Researcher: The target is the mutator protein MutT4 from Streptomyces: MTHPQRPVGHRPPPHPDDGSVVSSGQASLNGSAAPAPWVAGAVVAHEGRVLLVRRRVAEGQLSWQFPAGKVEPGESFEEAAVRETKEEAGVDVLAVAPLGKRVHPITGRRVSYTACELAGGTAYVADVDEIAEVAWVALSEIPRYIPYGLFEPVQRHLDVVLQP

The starting design is a 92-residue minibinder: DKILEEIAKELIEEAEKIKDKSKKINPKEEKKLEKIVKRKVKKYQKKPEGKNITLRSVKRALAKMVIKNKKYMKLFRLLYRAILKQLEKEAQ

Here is the predicted structure of the unmutated complex.
Amino acid sequence: MTHPQRPVGHRPPPHPDDGSVVSSGQASLNGSAAPAPWVAGAVVAHEGRVLLVRRRVAEGQLSWQFPAGKVEPGESFEEAAVRETKEEAGVDVLAVAPLGKRVHPITGRRVSYTACELAGGTAYVADVDEIAEVAWVALSEIPRYIPYGLFEPVQRHLDVVLQP
Amino acid sequence: DKILEEIAKELIEEAEKIKDKSKKINPKEEKKLEKIVKRKVKKYQKKPEGKNITLRSVKRALAKMVIKNKKYMKLFRLLYRAILKQLEKEAQ
């Protein structure tokens, strides 16, 4: 292993609108329910590691996740992934390939994953209200952060790009 | 690193030729680009100064070109997919 195990962390206060799967969207008894918005997740690889963020408020057992957030009106999945990564972890990334879509088995949210490459900046807790910690995680360490496993296309991508 | 810049520039030129000859990039053109990536990397690895070139180092060199000049973004995405396909084949 050529990189440190516990790279980046910051000690922020909680709270945000960071692409956590908790959105302000809601069904209303007064009107038709809007369809649930898509969540865009960013799978950011750099120097053999993937970027994860730890949310202050877990959804079920899920606290460590990729940077992610709600896709805004008029925004592509790639644009949302890039924006949310900047908002949550403070880094600029290049969106390079789609990795697929799923209904997240823990949260029930519709998530689109985008492969990204780091383009600039040093990762830190940029959204102090929602994010507790950021980390660059080696392939072998991922199960410690996300013991439930990854979406298969994301796992296959990381198996390829994070090789030592 | 001049050797990495050289191969990255050549790969951009090859991707540009493929894109210019086709209005849409289809699976056949993507496969052709995969073969070009494989051949160029192997060619440079045979040079003494290129022995340590890897698909990953070429990917990084291409990303640096895009950071400097965003006009290469679409060509970079094509090359990135080709590099990933080669990495997948090497992992099998």

How does it sit?

Modeller: All structures and outcomes here are computed predictions, not laboratory measurements. The binder's third and fourth helices lie across the target strands carrying Leu94, Val96 and Glu117, and reach the target's last helix around Val160. At the edges, binder Arg60 and Arg77 pair with target Glu47 and Glu78, respectively.

Researcher: The first trial is R77S. Besides that salt bridge, the arginine hydrogen-bonds to the backbone of target Ala95 and rests against Val96. What happens?

Modeller: The design ranks lower. Serine only grazes target Ala95 and Val96, and losing both reach and charge probably explains the drop.

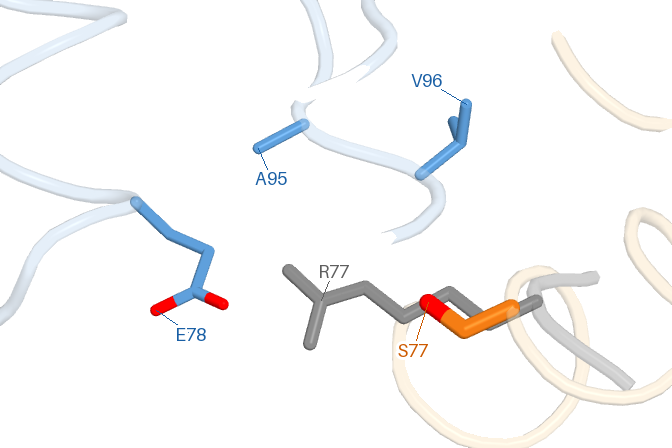
R77S beside target Glu78, Ala95 and Val96, with the old side chain gray, the new one orange and target residues blue. Dashes in these pictures mark polar contacts in a single prediction; the description keeps to bonds found in a majority of the models.

Researcher: And Y80N? The tyrosine lies against target Val96 and Glu117, hydrogen-bonding to the latter.

Modeller: This is expected to be a much weaker binder. No reliable pose emerges, perhaps because asparagine cannot cover the surface the ring spans.

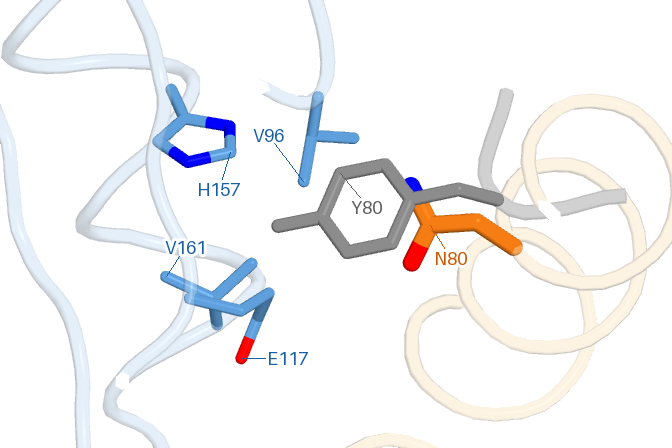
Y80N with target Val96, Glu117, His157 and Val161.

Researcher: What about A63W, in the third helix, where alanine just brushes target Leu94?

Modeller: The swap is predicted to destabilize the complex. The binder's placement becomes uncertain, suggesting too little room for tryptophan.

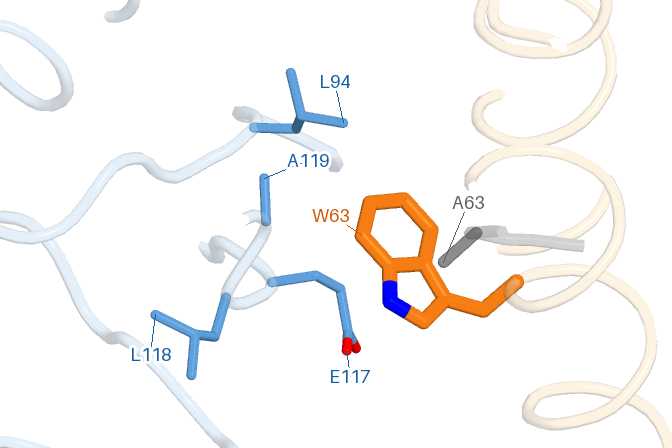
A63W with target Leu94, Glu117, Leu118 and Ala119.

Researcher: F76E replaces a fourth-helix ring that leans on target Val96.

Modeller: It ranks far lower, without a dependable pose. A negative charge may be poorly tolerated beside this hydrophobic patch, which has acidic neighbours.

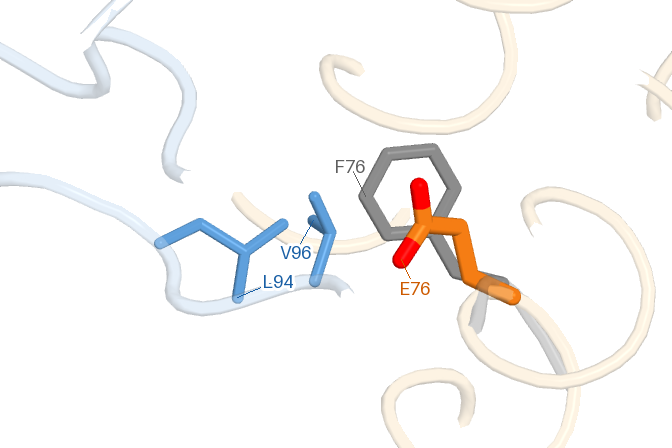
F76E with target Leu94 and Val96.

Researcher: And A91S, near the binder's end, where alanine skims target Gln163?

Modeller: The ranking is essentially unchanged. Serine skims the same residue, and binder Arg60 adds contact with target Glu47. The starting design remains the incumbent, the best so far.

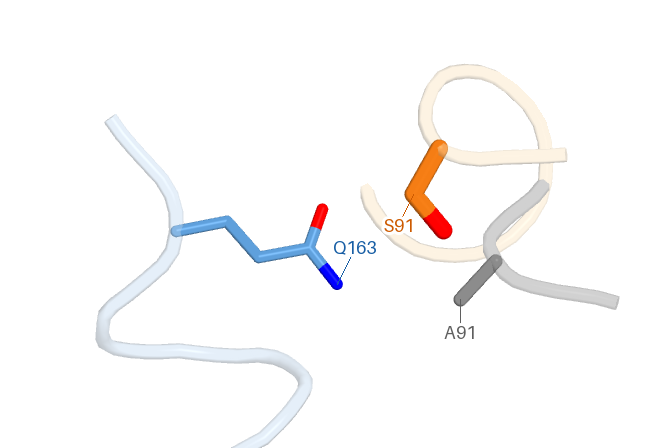
A91S with target Gln163.

Researcher: R77Y returns to the arginine that engages target Glu78, Ala95 and Val96.

Modeller: The modelled interface deteriorates sharply, and the binder cannot be placed with confidence. Bulk apparently cannot replace a flexible, positively charged side chain.

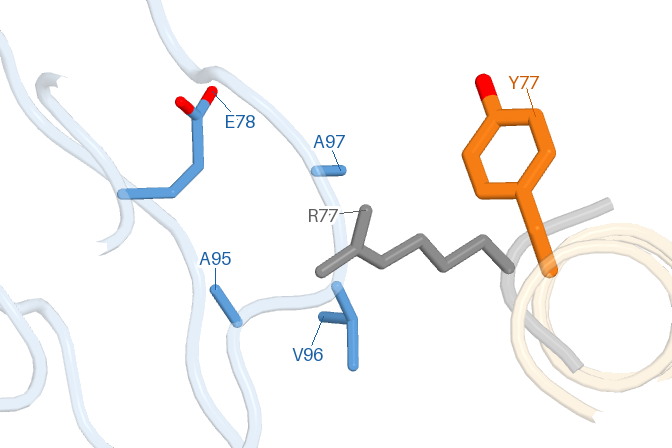
R77Y with target Glu78, Ala95, Val96 and Ala97.

Researcher: What of R56N? This third-helix arginine hydrogen-bonds to the backbone of target Val160 and contacts Gln163.

Modeller: It is predicted to boost binding and becomes the incumbent. Asparagine bonds to the backbones of both target residues and nestles against Val161. Binder Thr54 gains packing and a backbone hydrogen bond with target Pro164, while binder Glu88 leaves target Val160. The shorter side chain may let the target's tail settle closer.

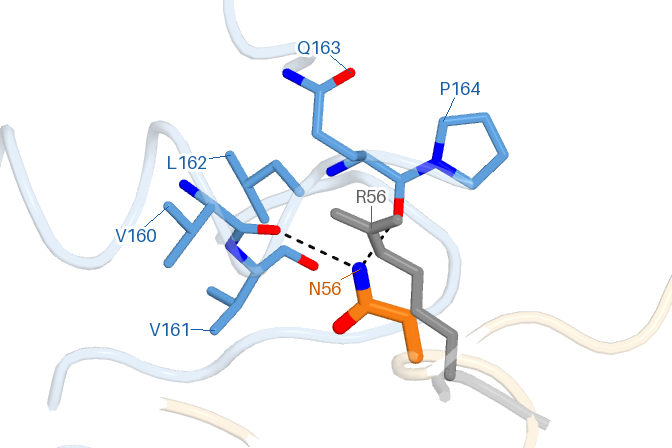
R56N with target Val160 through Pro164.

Researcher: T54I then changes that loop threonine touching target Pro164.

Modeller: It ranks far below the incumbent, with no trustworthy pose. Isoleucine is similarly branched but lacks the hydroxyl, so the hydrogen bond probably matters.

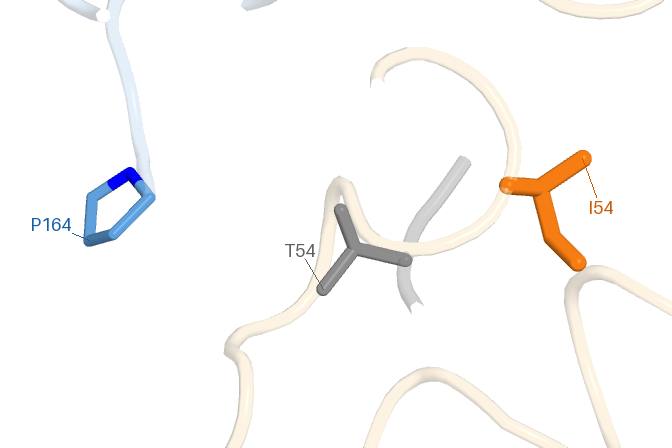
T54I with target Pro164.

Researcher: And K59H? This third-helix lysine forms a salt bridge with target Glu117 and lies against it and Val161.

Modeller: The swap is predicted to diminish binding greatly, and the pose is unresolved. Histidine, shorter and mostly neutral, probably cannot maintain the bridge.

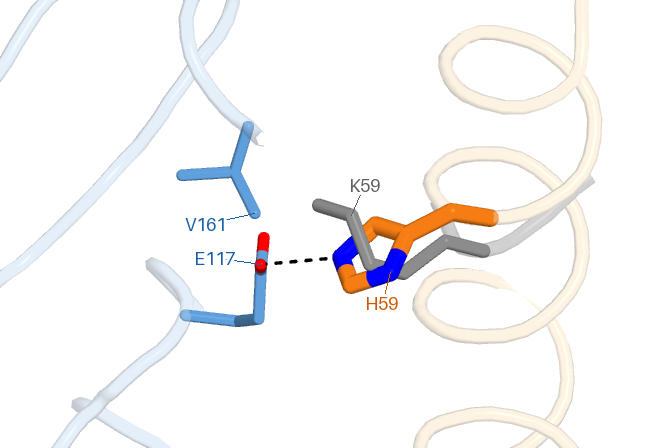
K59H with target Glu117 and Val161.

Researcher: K59R changes the same lysine between target Glu117 and Val161.

Modeller: This is expected to be a much stronger binder, and the swap joins R56N in the incumbent. Arginine keeps the salt bridge and adds a hydrogen bond to the backbone of target Val161. Its broad charged tip seems able to serve both partners.

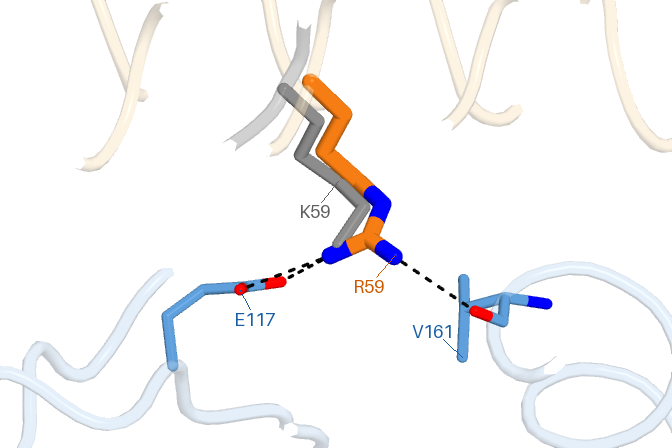
K59R with target Glu117 and Val161.

Researcher: What about V66I, where the third-helix valine sits against target Leu94?

Modeller: The modelled interface deteriorates. Isoleucine hardly meets that leucine, although binder Arg59 gains packing with target Val161. The larger side chain may fit awkwardly.

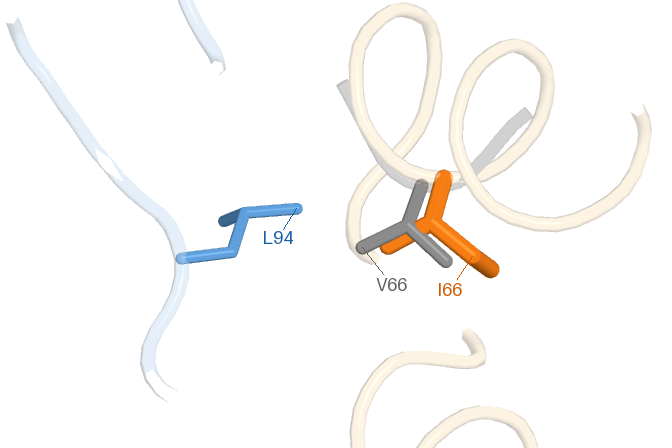
V66I with target Leu94.

Researcher: And A91W? The alanine now lightly brushes target Val160.

Modeller: It ranks about level, so alanine stays. Tryptophan spreads over target Asp159, Val160 and Gln163, and the contacts do not explain why this brings no gain.

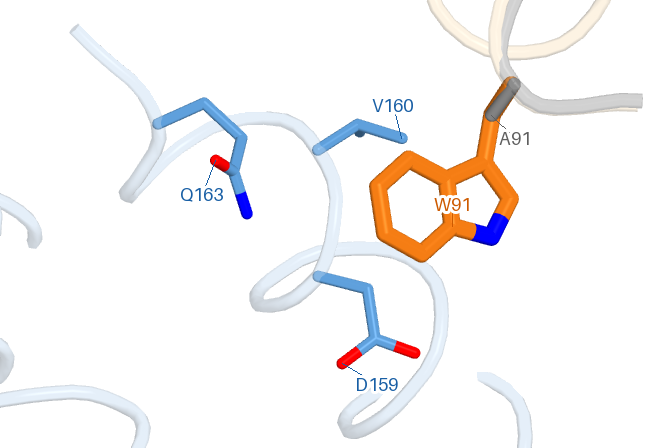
A91W with target Asp159, Val160 and Gln163.

Researcher: F76S replaces the phenylalanine, now resting on target Leu94 and Val96.

Modeller: The design ranks higher and becomes the incumbent. Serine makes no consistent target contact, but the binder shifts. Its Arg60 gains hydrogen bonds to the backbones of target Val161 and Gln163, and its Arg59 settles against target Glu117. Binder Val66 loses target Leu94, binder Arg77 loses target Val96, and binder Tyr80 loses its hydrogen bond. A small neutral residue may permit better seating without glutamate's charge, though F76E belongs to an earlier background.

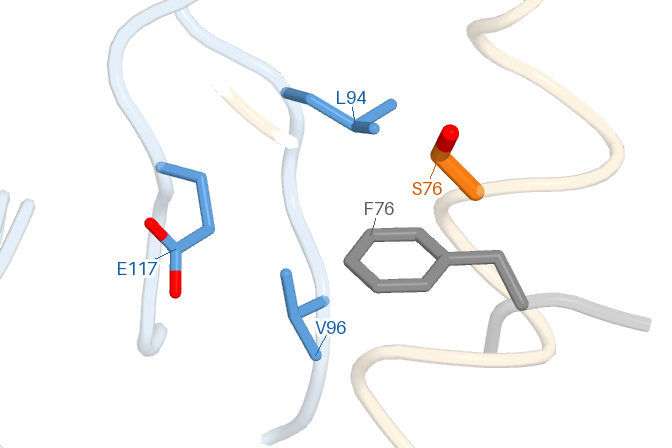
F76S with target Leu94, Val96 and Glu117.

Researcher: What about K64H, at a third-helix lysine that scarcely reaches target Glu47?

Modeller: Predicted binding is much the same, and the swap is not kept. Histidine finds no lasting partner, suggesting a peripheral position.

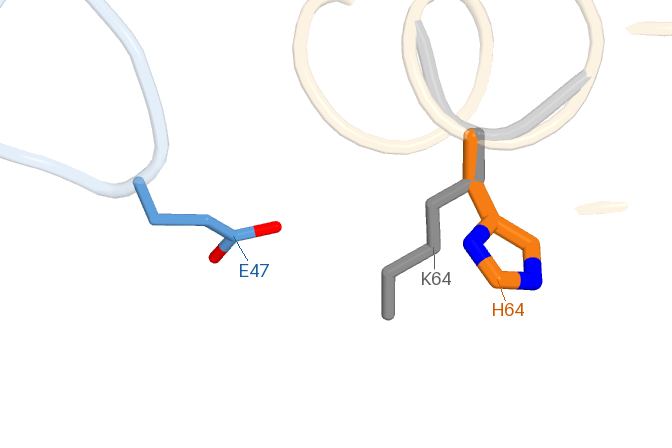
K64H with target Glu47.

Researcher: And R77K? The arginine now pairs with target Glu78, contacts Leu94 and bonds to the Ala95 backbone.

Modeller: The ranking holds about steady, and the incumbent keeps arginine. Lysine reproduces those interactions, so a long, positive side chain appears sufficient.

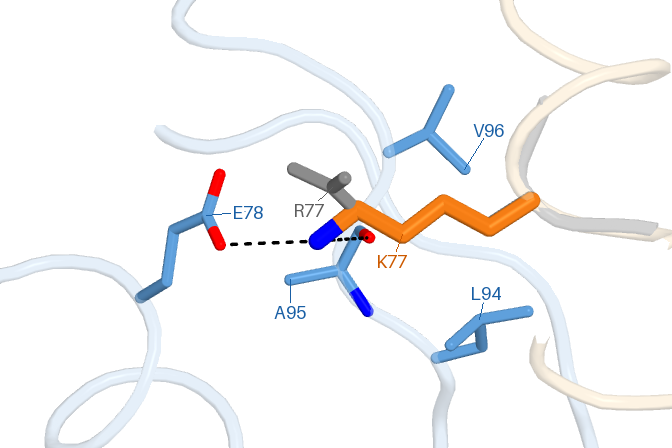
R77K with target Glu78, Leu94, Ala95 and Val96.

Researcher: R77N changes that same link to target Glu78, Leu94 and Ala95.

Modeller: It is predicted to destabilize the complex severely. Asparagine trades those contacts for target Val96, and the pose moves, costing binder Thr54, Arg59 and Arg60 some interactions. New contacts, including a salt bridge from binder Glu88 to target Arg156, apparently cannot compensate.

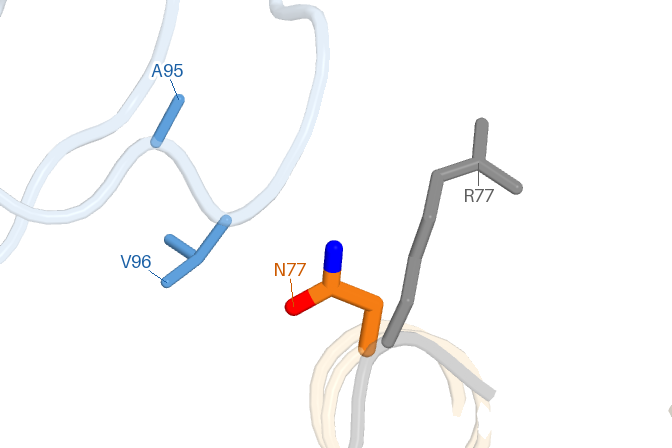
R77N with target Ala95 and Val96, the old binder laid onto the new pose.

Researcher: What about T54E, at the threonine that touches and hydrogen-bonds to target Pro164?

Modeller: A far weaker binder is expected. Glutamate only grazes the proline, binder Asn56 and Arg60 lose hydrogen bonding, and binder Val66 leaves target Ala119. Since that proline ends the target chain, repulsion from its carboxylate may contribute.

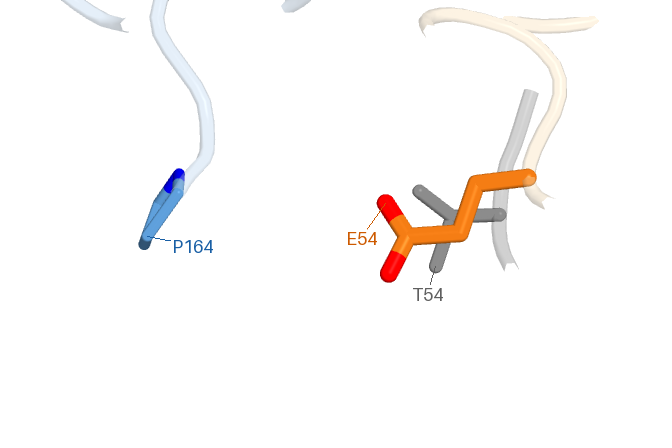
T54E with target Pro164.

Researcher: And R81M? This fourth-helix arginine lies against target Val96 and hydrogen-bonds to its backbone.

Modeller: The modelled interface deteriorates greatly. Methionine merely brushes target Ala97, and the binder shifts. Its Ala63 and Val66 gain packing, but its Arg59 loses packing with target Glu117 and its Arg60 loses the backbone bonds. The hydrogen bond from binder Arg81 probably helps hold the pose.

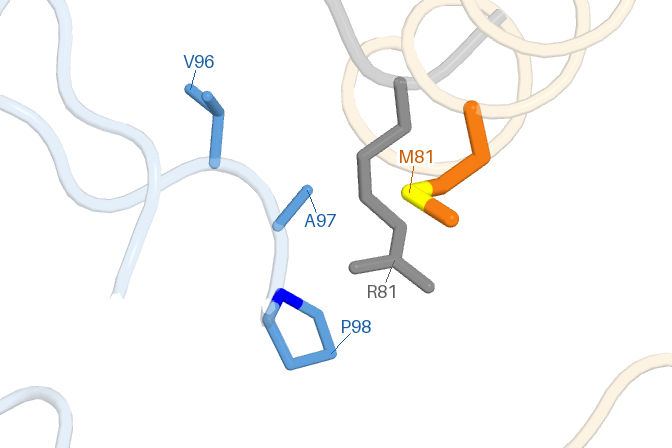
R81M with target Val96, Ala97 and Pro98.

Researcher: Which design is best overall?

Modeller: R56N/K59R/F76S, which ranks far above the start and has a confidently predicted interface: DKILEEIAKELIEEAEKIKDKSKKINPKEEKKLEKIVKRKVKKYQKKPEGKNITLNSVRRALAKMVIKNKKYMKLSRLLYRAILKQLEKEAQ

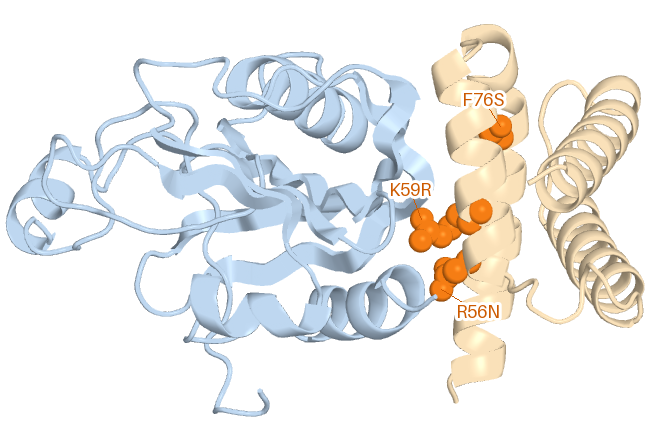
The final complex, target pale blue and binder pale orange, with the side chains changed by R56N/K59R/F76S as orange spheres.

Researcher: What does this target want from a binder?

Modeller: The predictions favor hydrogen bonds to the target's backbone from Val160 to Pro164, supplied by binder Thr54, Asn56, Arg59 and Arg60, and to that of target Val96, supplied by binder Arg81. They also favor long, positive side chains facing acidic ones: binder Arg59 at target Glu117, binder Lys70 at target Asp92, and arginine or lysine at binder position 77 for target Glu78.

Hydrophobic packing completes the interface. Binder Met73 and the Tyr80 ring cover the target's Leu94 patch, binder Val66 and Ile67 meet target Ala119, and binder Leu84 and Leu87 rest on the target's last helix.

On the binder, the predictions argue against glutamate at 54 or 76, extra bulk at 63 or 66, shortening 59, 77 or 80, and removing the hydrogen-bonding group at 54 or 81. More contact is not automatically better: tryptophan at 91 adds packing without changing the rank, while serine at 76 gives some up and ranks higher.